# A helical minibinder against a bacterial nucleotidyltransferase

The target, a bacterial nucleotidyltransferase: MIDWATISLKEMAGFLSEELRKKGIDTVLVGGACVTIYSKNRYQSYDLDYVTYVDMRKVKKALGELGFREKDRYFQHEGCQWLVEFVSPPIAVGNESIQKFNDIITSLGTIKLLKPVDSVKDRLSSFYHWHDKQGLEQAINICLEQEIDFNELERWSIAEKQESKFKMFKELLNKRSRT

The starting binder, 72 residues long: ENFNWSFYYFRKYLRRLFDQAGLSEESDEIFRKIERMSEEDKERFVDEAQKVADEDHDPYDIFDKVDRLVNR

The binder's first helix lies across a site that includes the target's nonpolar V30, V87, P90 and I91, its acidic strand residues D47, D49 and E85, and a helical stretch bearing D122 and W130. Every structure and binding effect described here is inferred by computation, and none has been observed experimentally. Each step makes one or more replacements in the incumbent, the best design so far, and is compared with it.

## The first helix against the target's strands and loops

Step 1 is R11→G. The binder's R11 forms a salt bridge with target E85 and rests against target R73, despite their like charges. The replacement is predicted to destabilize the complex severely, and no reliable binding pose emerges. Glycine removes the whole side chain and favors helices poorly, so the cost may lie in the helix as much as in the contacts.

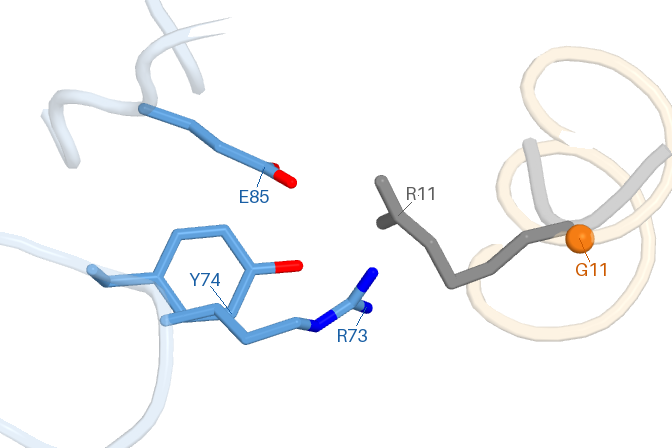
R11→G near target R73, Y74 and E85, with the old side chain in gray, the new residue in orange and the target in blue. The close-ups each come from a single predicted structure, whose polar contacts are dashed; some don't hold up in repeat predictions, and the text doesn't count them.

Step 2, W5→I, changes a residue that nestles among target V30, V51, V87, P90 and I91 and hydrogen-bonds to the backbone of S88 and P90. It comes out behind in the prediction. I5 reaches only target A92, and binder Y9 loses its contact with target W130. Isoleucine is probably too small to cover this nonpolar patch.

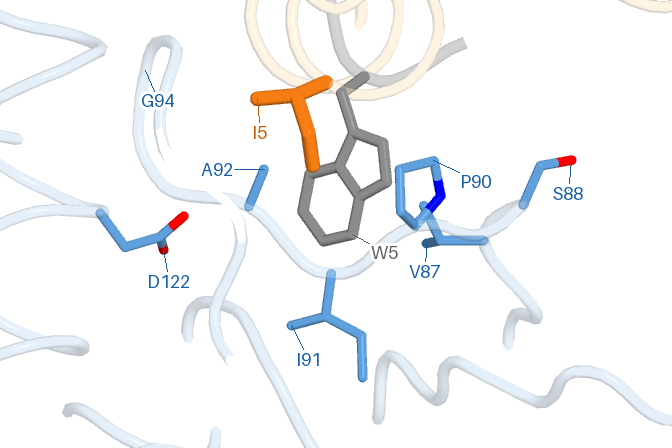
W5→I beside target V87, S88, P90, I91 and A92.

In step 3, K12→M replaces a lysine that forms salt bridges with target D47, D49 and E85. The prediction puts it far behind, with no dependable pose. Methionine has similar reach but no charge, which suggests that the acidic cluster needs a positive partner.

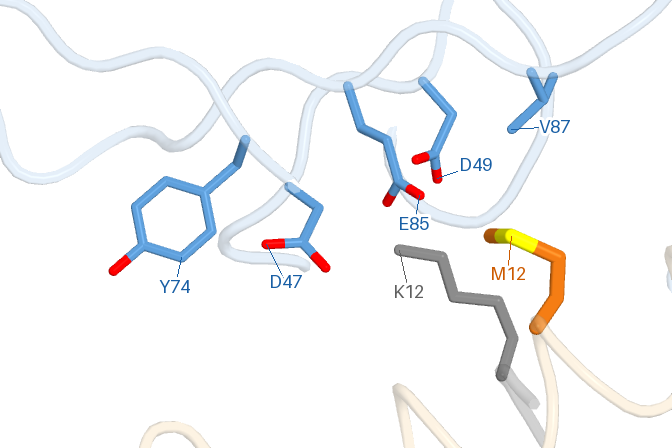
K12→M facing target D47, D49 and E85.

Step 4 tries Y9→R. The tyrosine lies against target D122 and W130, hydrogen-bonding to D122 and the backbone of A92. This replacement is predicted to stabilize the complex and enters the incumbent. R9 keeps the A92 bond and W130 contact, adds packing on target S125 and forms a salt bridge with D122. Pairing opposite charges likely explains the gain.

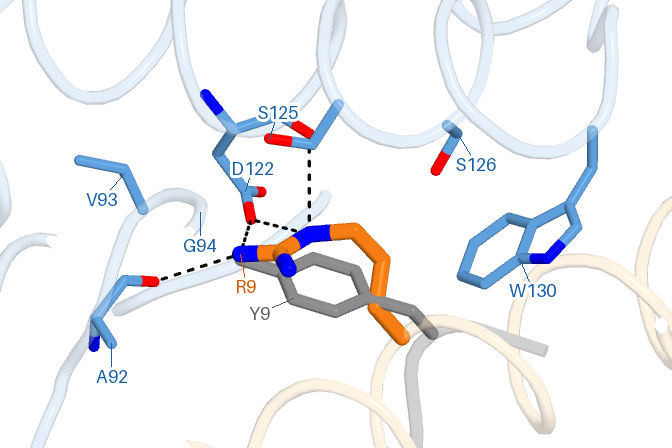
Y9→R among target A92, D122, S125 and W130.

Step 5 combines N2→L/Y8→I. N2 has no stable target contact, while Y8 sits against target D49 and V87 and hydrogen-bonds to D49. The pair falls far behind in the prediction. L2 meets target A92, and I8 retains only V87. Losing the tyrosine's hold on D49 is a plausible cause, though neither replacement is tested alone.

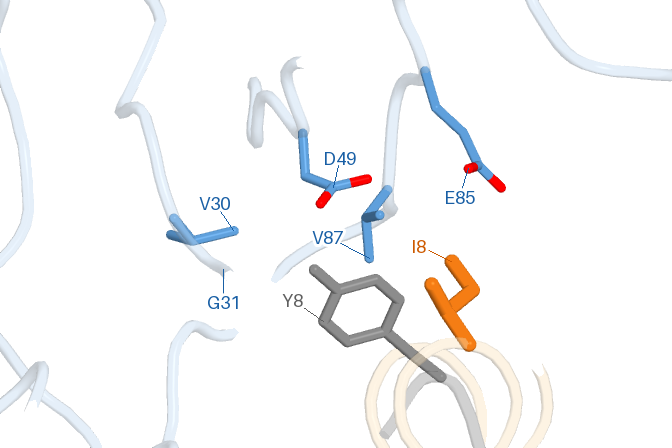
Y8→I near target V30, D49 and V87.

Step 6, R11→I, revisits the arginine next to target R73 and E85. The prediction is essentially level, so the incumbent stays. I11 makes no lasting target contact, and binder R15 now leans on R73. The salt bridge from position 11 thus seems dispensable, and glycine's cost more likely reflects a weakened helix or lost bulk.

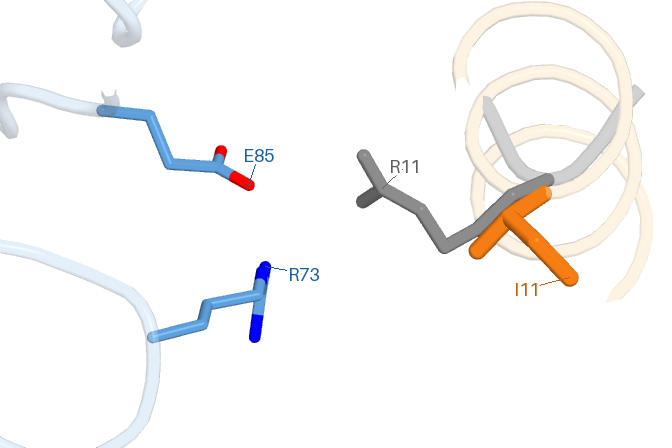
R11→I beside target R73 and E85.

## The rim and center of the site

Step 7 makes H57→I in a binder loop, where the histidine only grazes target H131. Predicted stability hardly moves, and R9 remains the only adopted change. I57 has no persistent partner, suggesting that the old contact contributes little.

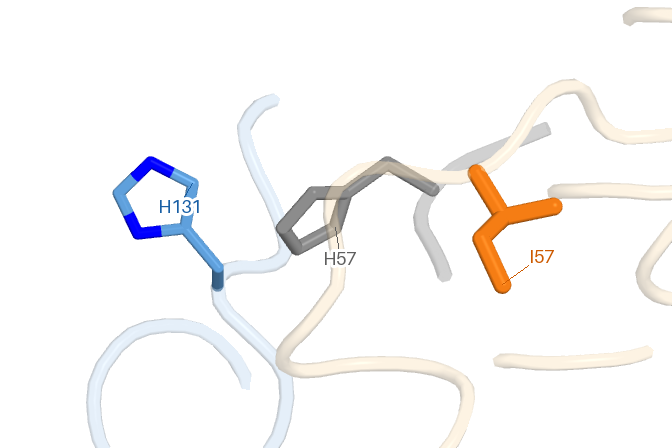
H57→I near target H131.

Step 8 pairs S6→Y/K12→Y. S6 brushes target W130, and K12 binds the acidic D47, D49 and E85. Together they are predicted to destabilize the complex greatly. Y6 lies against W130 and Y12 hydrogen-bonds to target Y43, but the salt bridges are gone. Step 3 makes the lost charge the likely cause, leaving the effect of Y6 unknown.

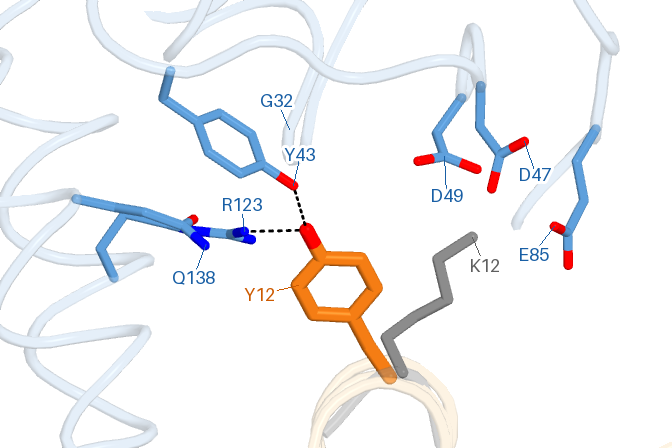
K12→Y with target Y43, D47, D49 and E85.

Step 9 is W5→F/R9→Y, changing both the tryptophan on the nonpolar patch and the arginine paired with target D122. The design comes out behind in the prediction. F5 covers the same target residues plus A92, while Y9 offers D122 a hydrogen bond in place of the salt bridge. Undoing step 4 could account for the loss, so phenylalanine cannot be judged separately.

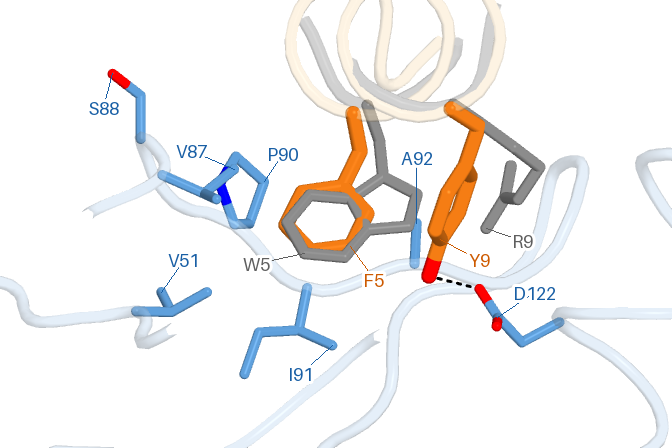
W5→F/R9→Y near target V51, V87, P90, A92 and D122.

In step 10, L17→N alters a leucine in glancing contact with target Q134. The prediction is much the same, and the incumbent stands. N17 finds no regular partner, so this position appears marginal to the interface.

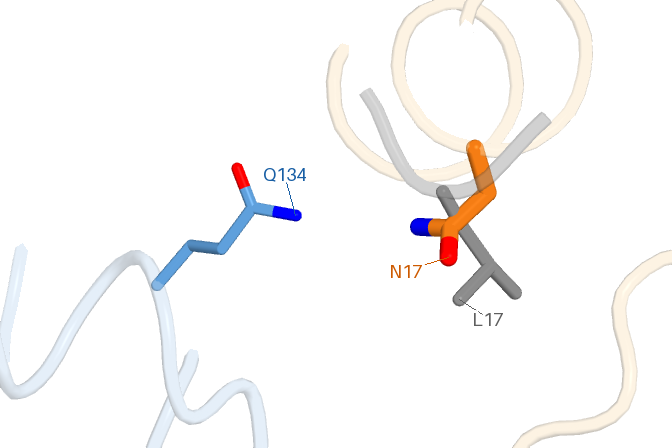
L17→N near target Q134.

Step 11 introduces R9→W/R11→Y. R9 engages target A92, D122, S125 and W130, and R11 engages R73 and E85. A large destabilization is predicted. The binder shifts, with W9 against target V30, G31, D49 and W130, and Y11 against R73. A bulky ring that abandons D122 may force the movement, although Y11 could contribute.

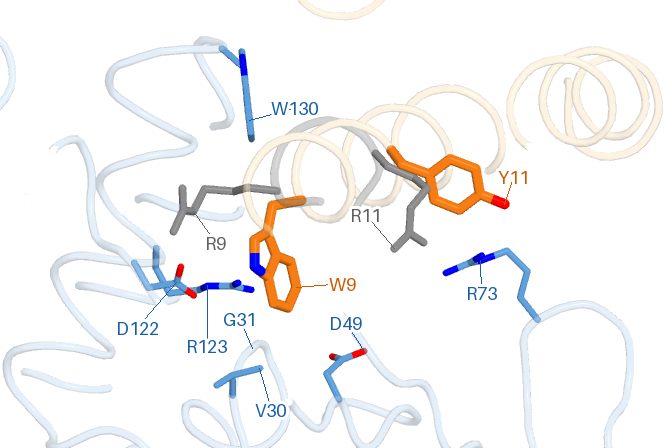
R9→W/R11→Y among target V30, D49, R73, D122 and W130.

Step 12, E48→Q, neutralizes a residue in the binder's third helix that has no consistent target contact. The prediction shows no real difference, and the replacement is not kept. Q48 is equally detached, which probably explains why its charge matters so little.

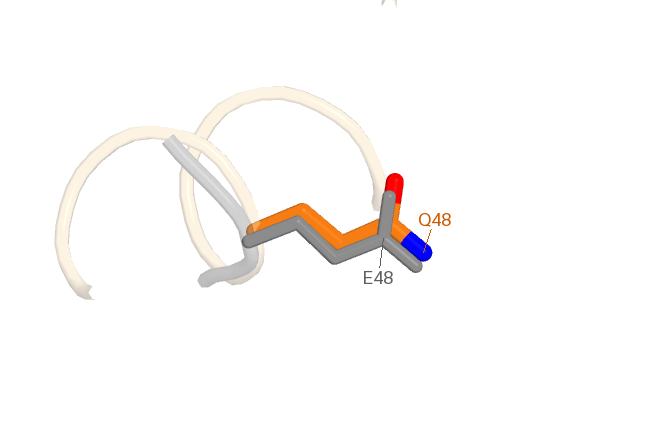
E48→Q, with no target residue close enough to be drawn.

## The ends of the first helix

Step 13 tests N4→H, where the incumbent's asparagine just skims target P89. It comes out ahead in the prediction and is carried forward with R9. H4 rests on target S88. Elsewhere, binder Y8 gains target V30, R9 bonds to target S126, and Y13 bonds to the target's W130 backbone, while W5 loses V51 and R9 loses A92 and S125. The ring may seat the helix better, but these mixed changes identify no single cause.

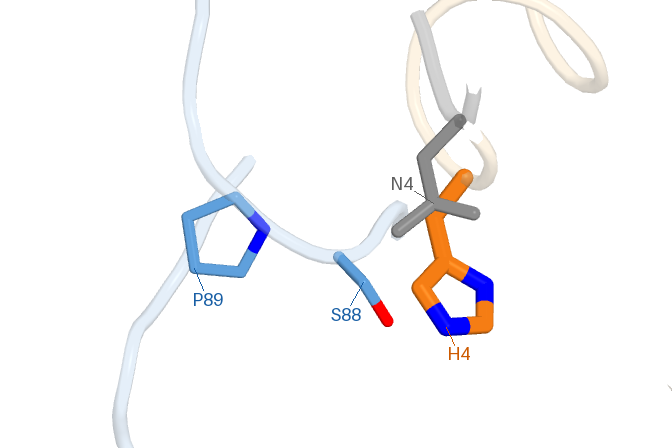
N4→H beside target S88 and P89.

Step 14 joins Q20→E/E55→R. Q20 touches and hydrogen-bonds to target Q134, whereas E55 has no steady partner. The result is a predicted tie, leaving the incumbent in place. E20 preserves both interactions, probably because glutamate resembles glutamine in shape and also accepts hydrogen bonds. R55 stays clear of the target.

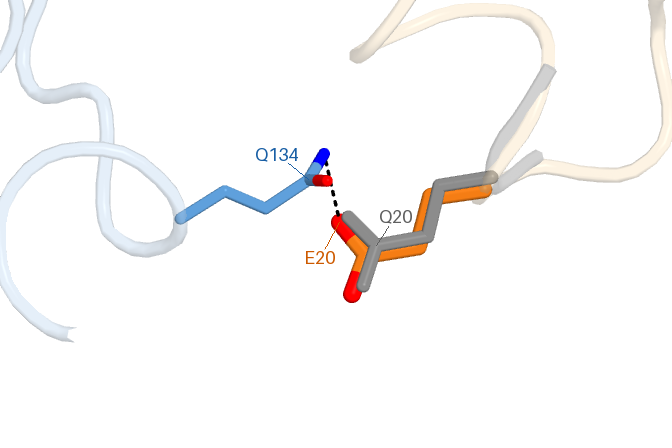
Q20→E next to target Q134.

Step 15 is W5→M. The tryptophan now covers target V30, V87, I91 and A92 and bonds to the A92 backbone. Methionine is predicted to destabilize the complex. M5 keeps only I91 and A92, and binder R9 trades its hydrogen bonds to target S126 and the D122 backbone for one to A92. As with isoleucine, a smaller nonaromatic side chain seems unable to span the patch.

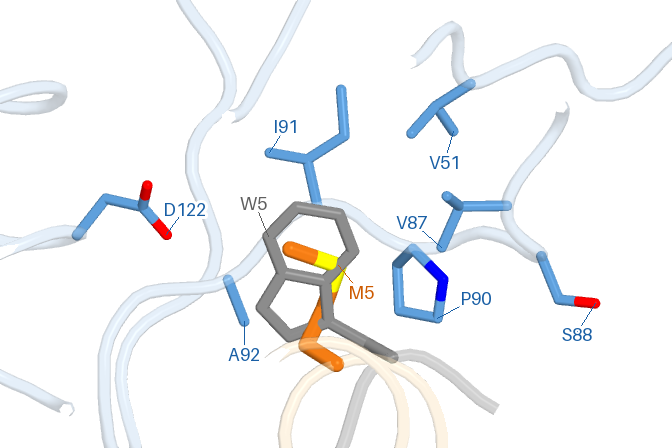
W5→M among target V87, P90, I91 and A92.

## Around target W130

Step 16 makes Y13→F/A53→V. Y13 lies against target W130 and D132 and bonds to the W130 backbone, while A53 lightly touches W130 and H131. The pair comes out ahead in the prediction, and both join the incumbent. F13 keeps the packing without the hydrogen bond, V53 presses against W130, and binder D54 loses a backbone bond to H131. A snugger nonpolar surround for W130 may be responsible, but the credit cannot be divided.

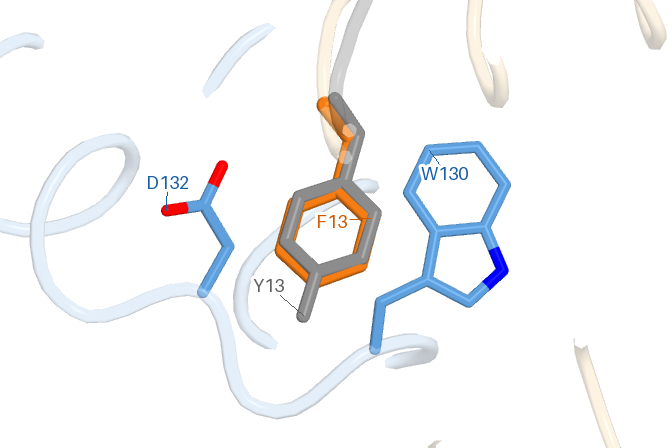
Y13→F beside target W130 and D132.

Step 17, F10→M, replaces another ring that contacts target W130. The prediction places it behind the incumbent. M10 still meets W130, binder R9 and Q50 gain hydrogen bonds to target S125 and H129 respectively, and binder N2 loses its bond to the target's P89 backbone. These contacts do not clearly explain the loss, though a rigid ring may fit W130 better.

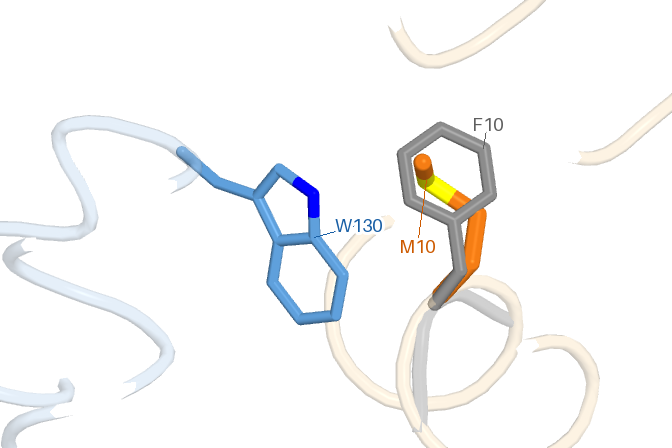
F10→M against target W130.

## The resulting complex

The best design carries N4→H/Y9→R/Y13→F/A53→V. It comes out far ahead of the start in the prediction, with a confidently modelled interface.

Its sequence: ENFHWSFYRFRKFLRRLFDQAGLSEESDEIFRKIERMSEEDKERFVDEAQKVVDEDHDPYDIFDKVDRLVNR

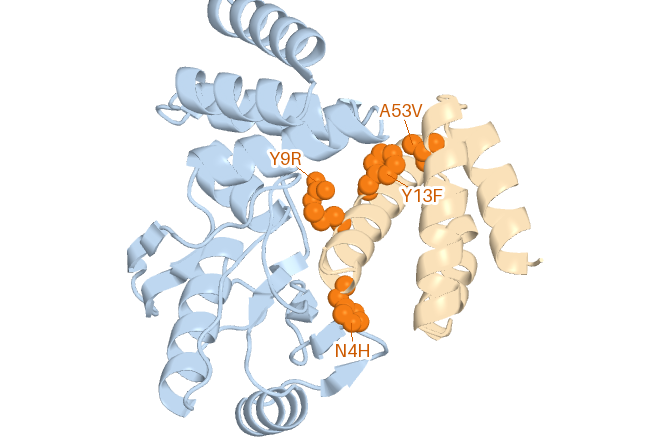
The whole final complex, with the target in pale blue, the binder in pale orange and side chains that differ from the start as orange spheres.

## What this target wants from a binder

The predictions favor a first helix with positive charges placed against the target's acids: K12 for D47, D49 and E85, and R9 for D122. They favor a large aromatic, W5, on the patch around target V30, V87 and I91, with H4 beside target S88. Y8, which bonds to target D49, looks worth keeping, although it was changed only in a pair. Around target W130 they favor F10, together with the combination of F13 and V53.

The predictions argue against neutral residues at binder position 12, smaller aliphatic ones at 5, methionine at 10 and glycine at 11, and probably against a bulky ring in place of R9. Position 11 tolerates isoleucine, and the replacements tried at 17, 20, 48, 55 and 57 make little predicted difference.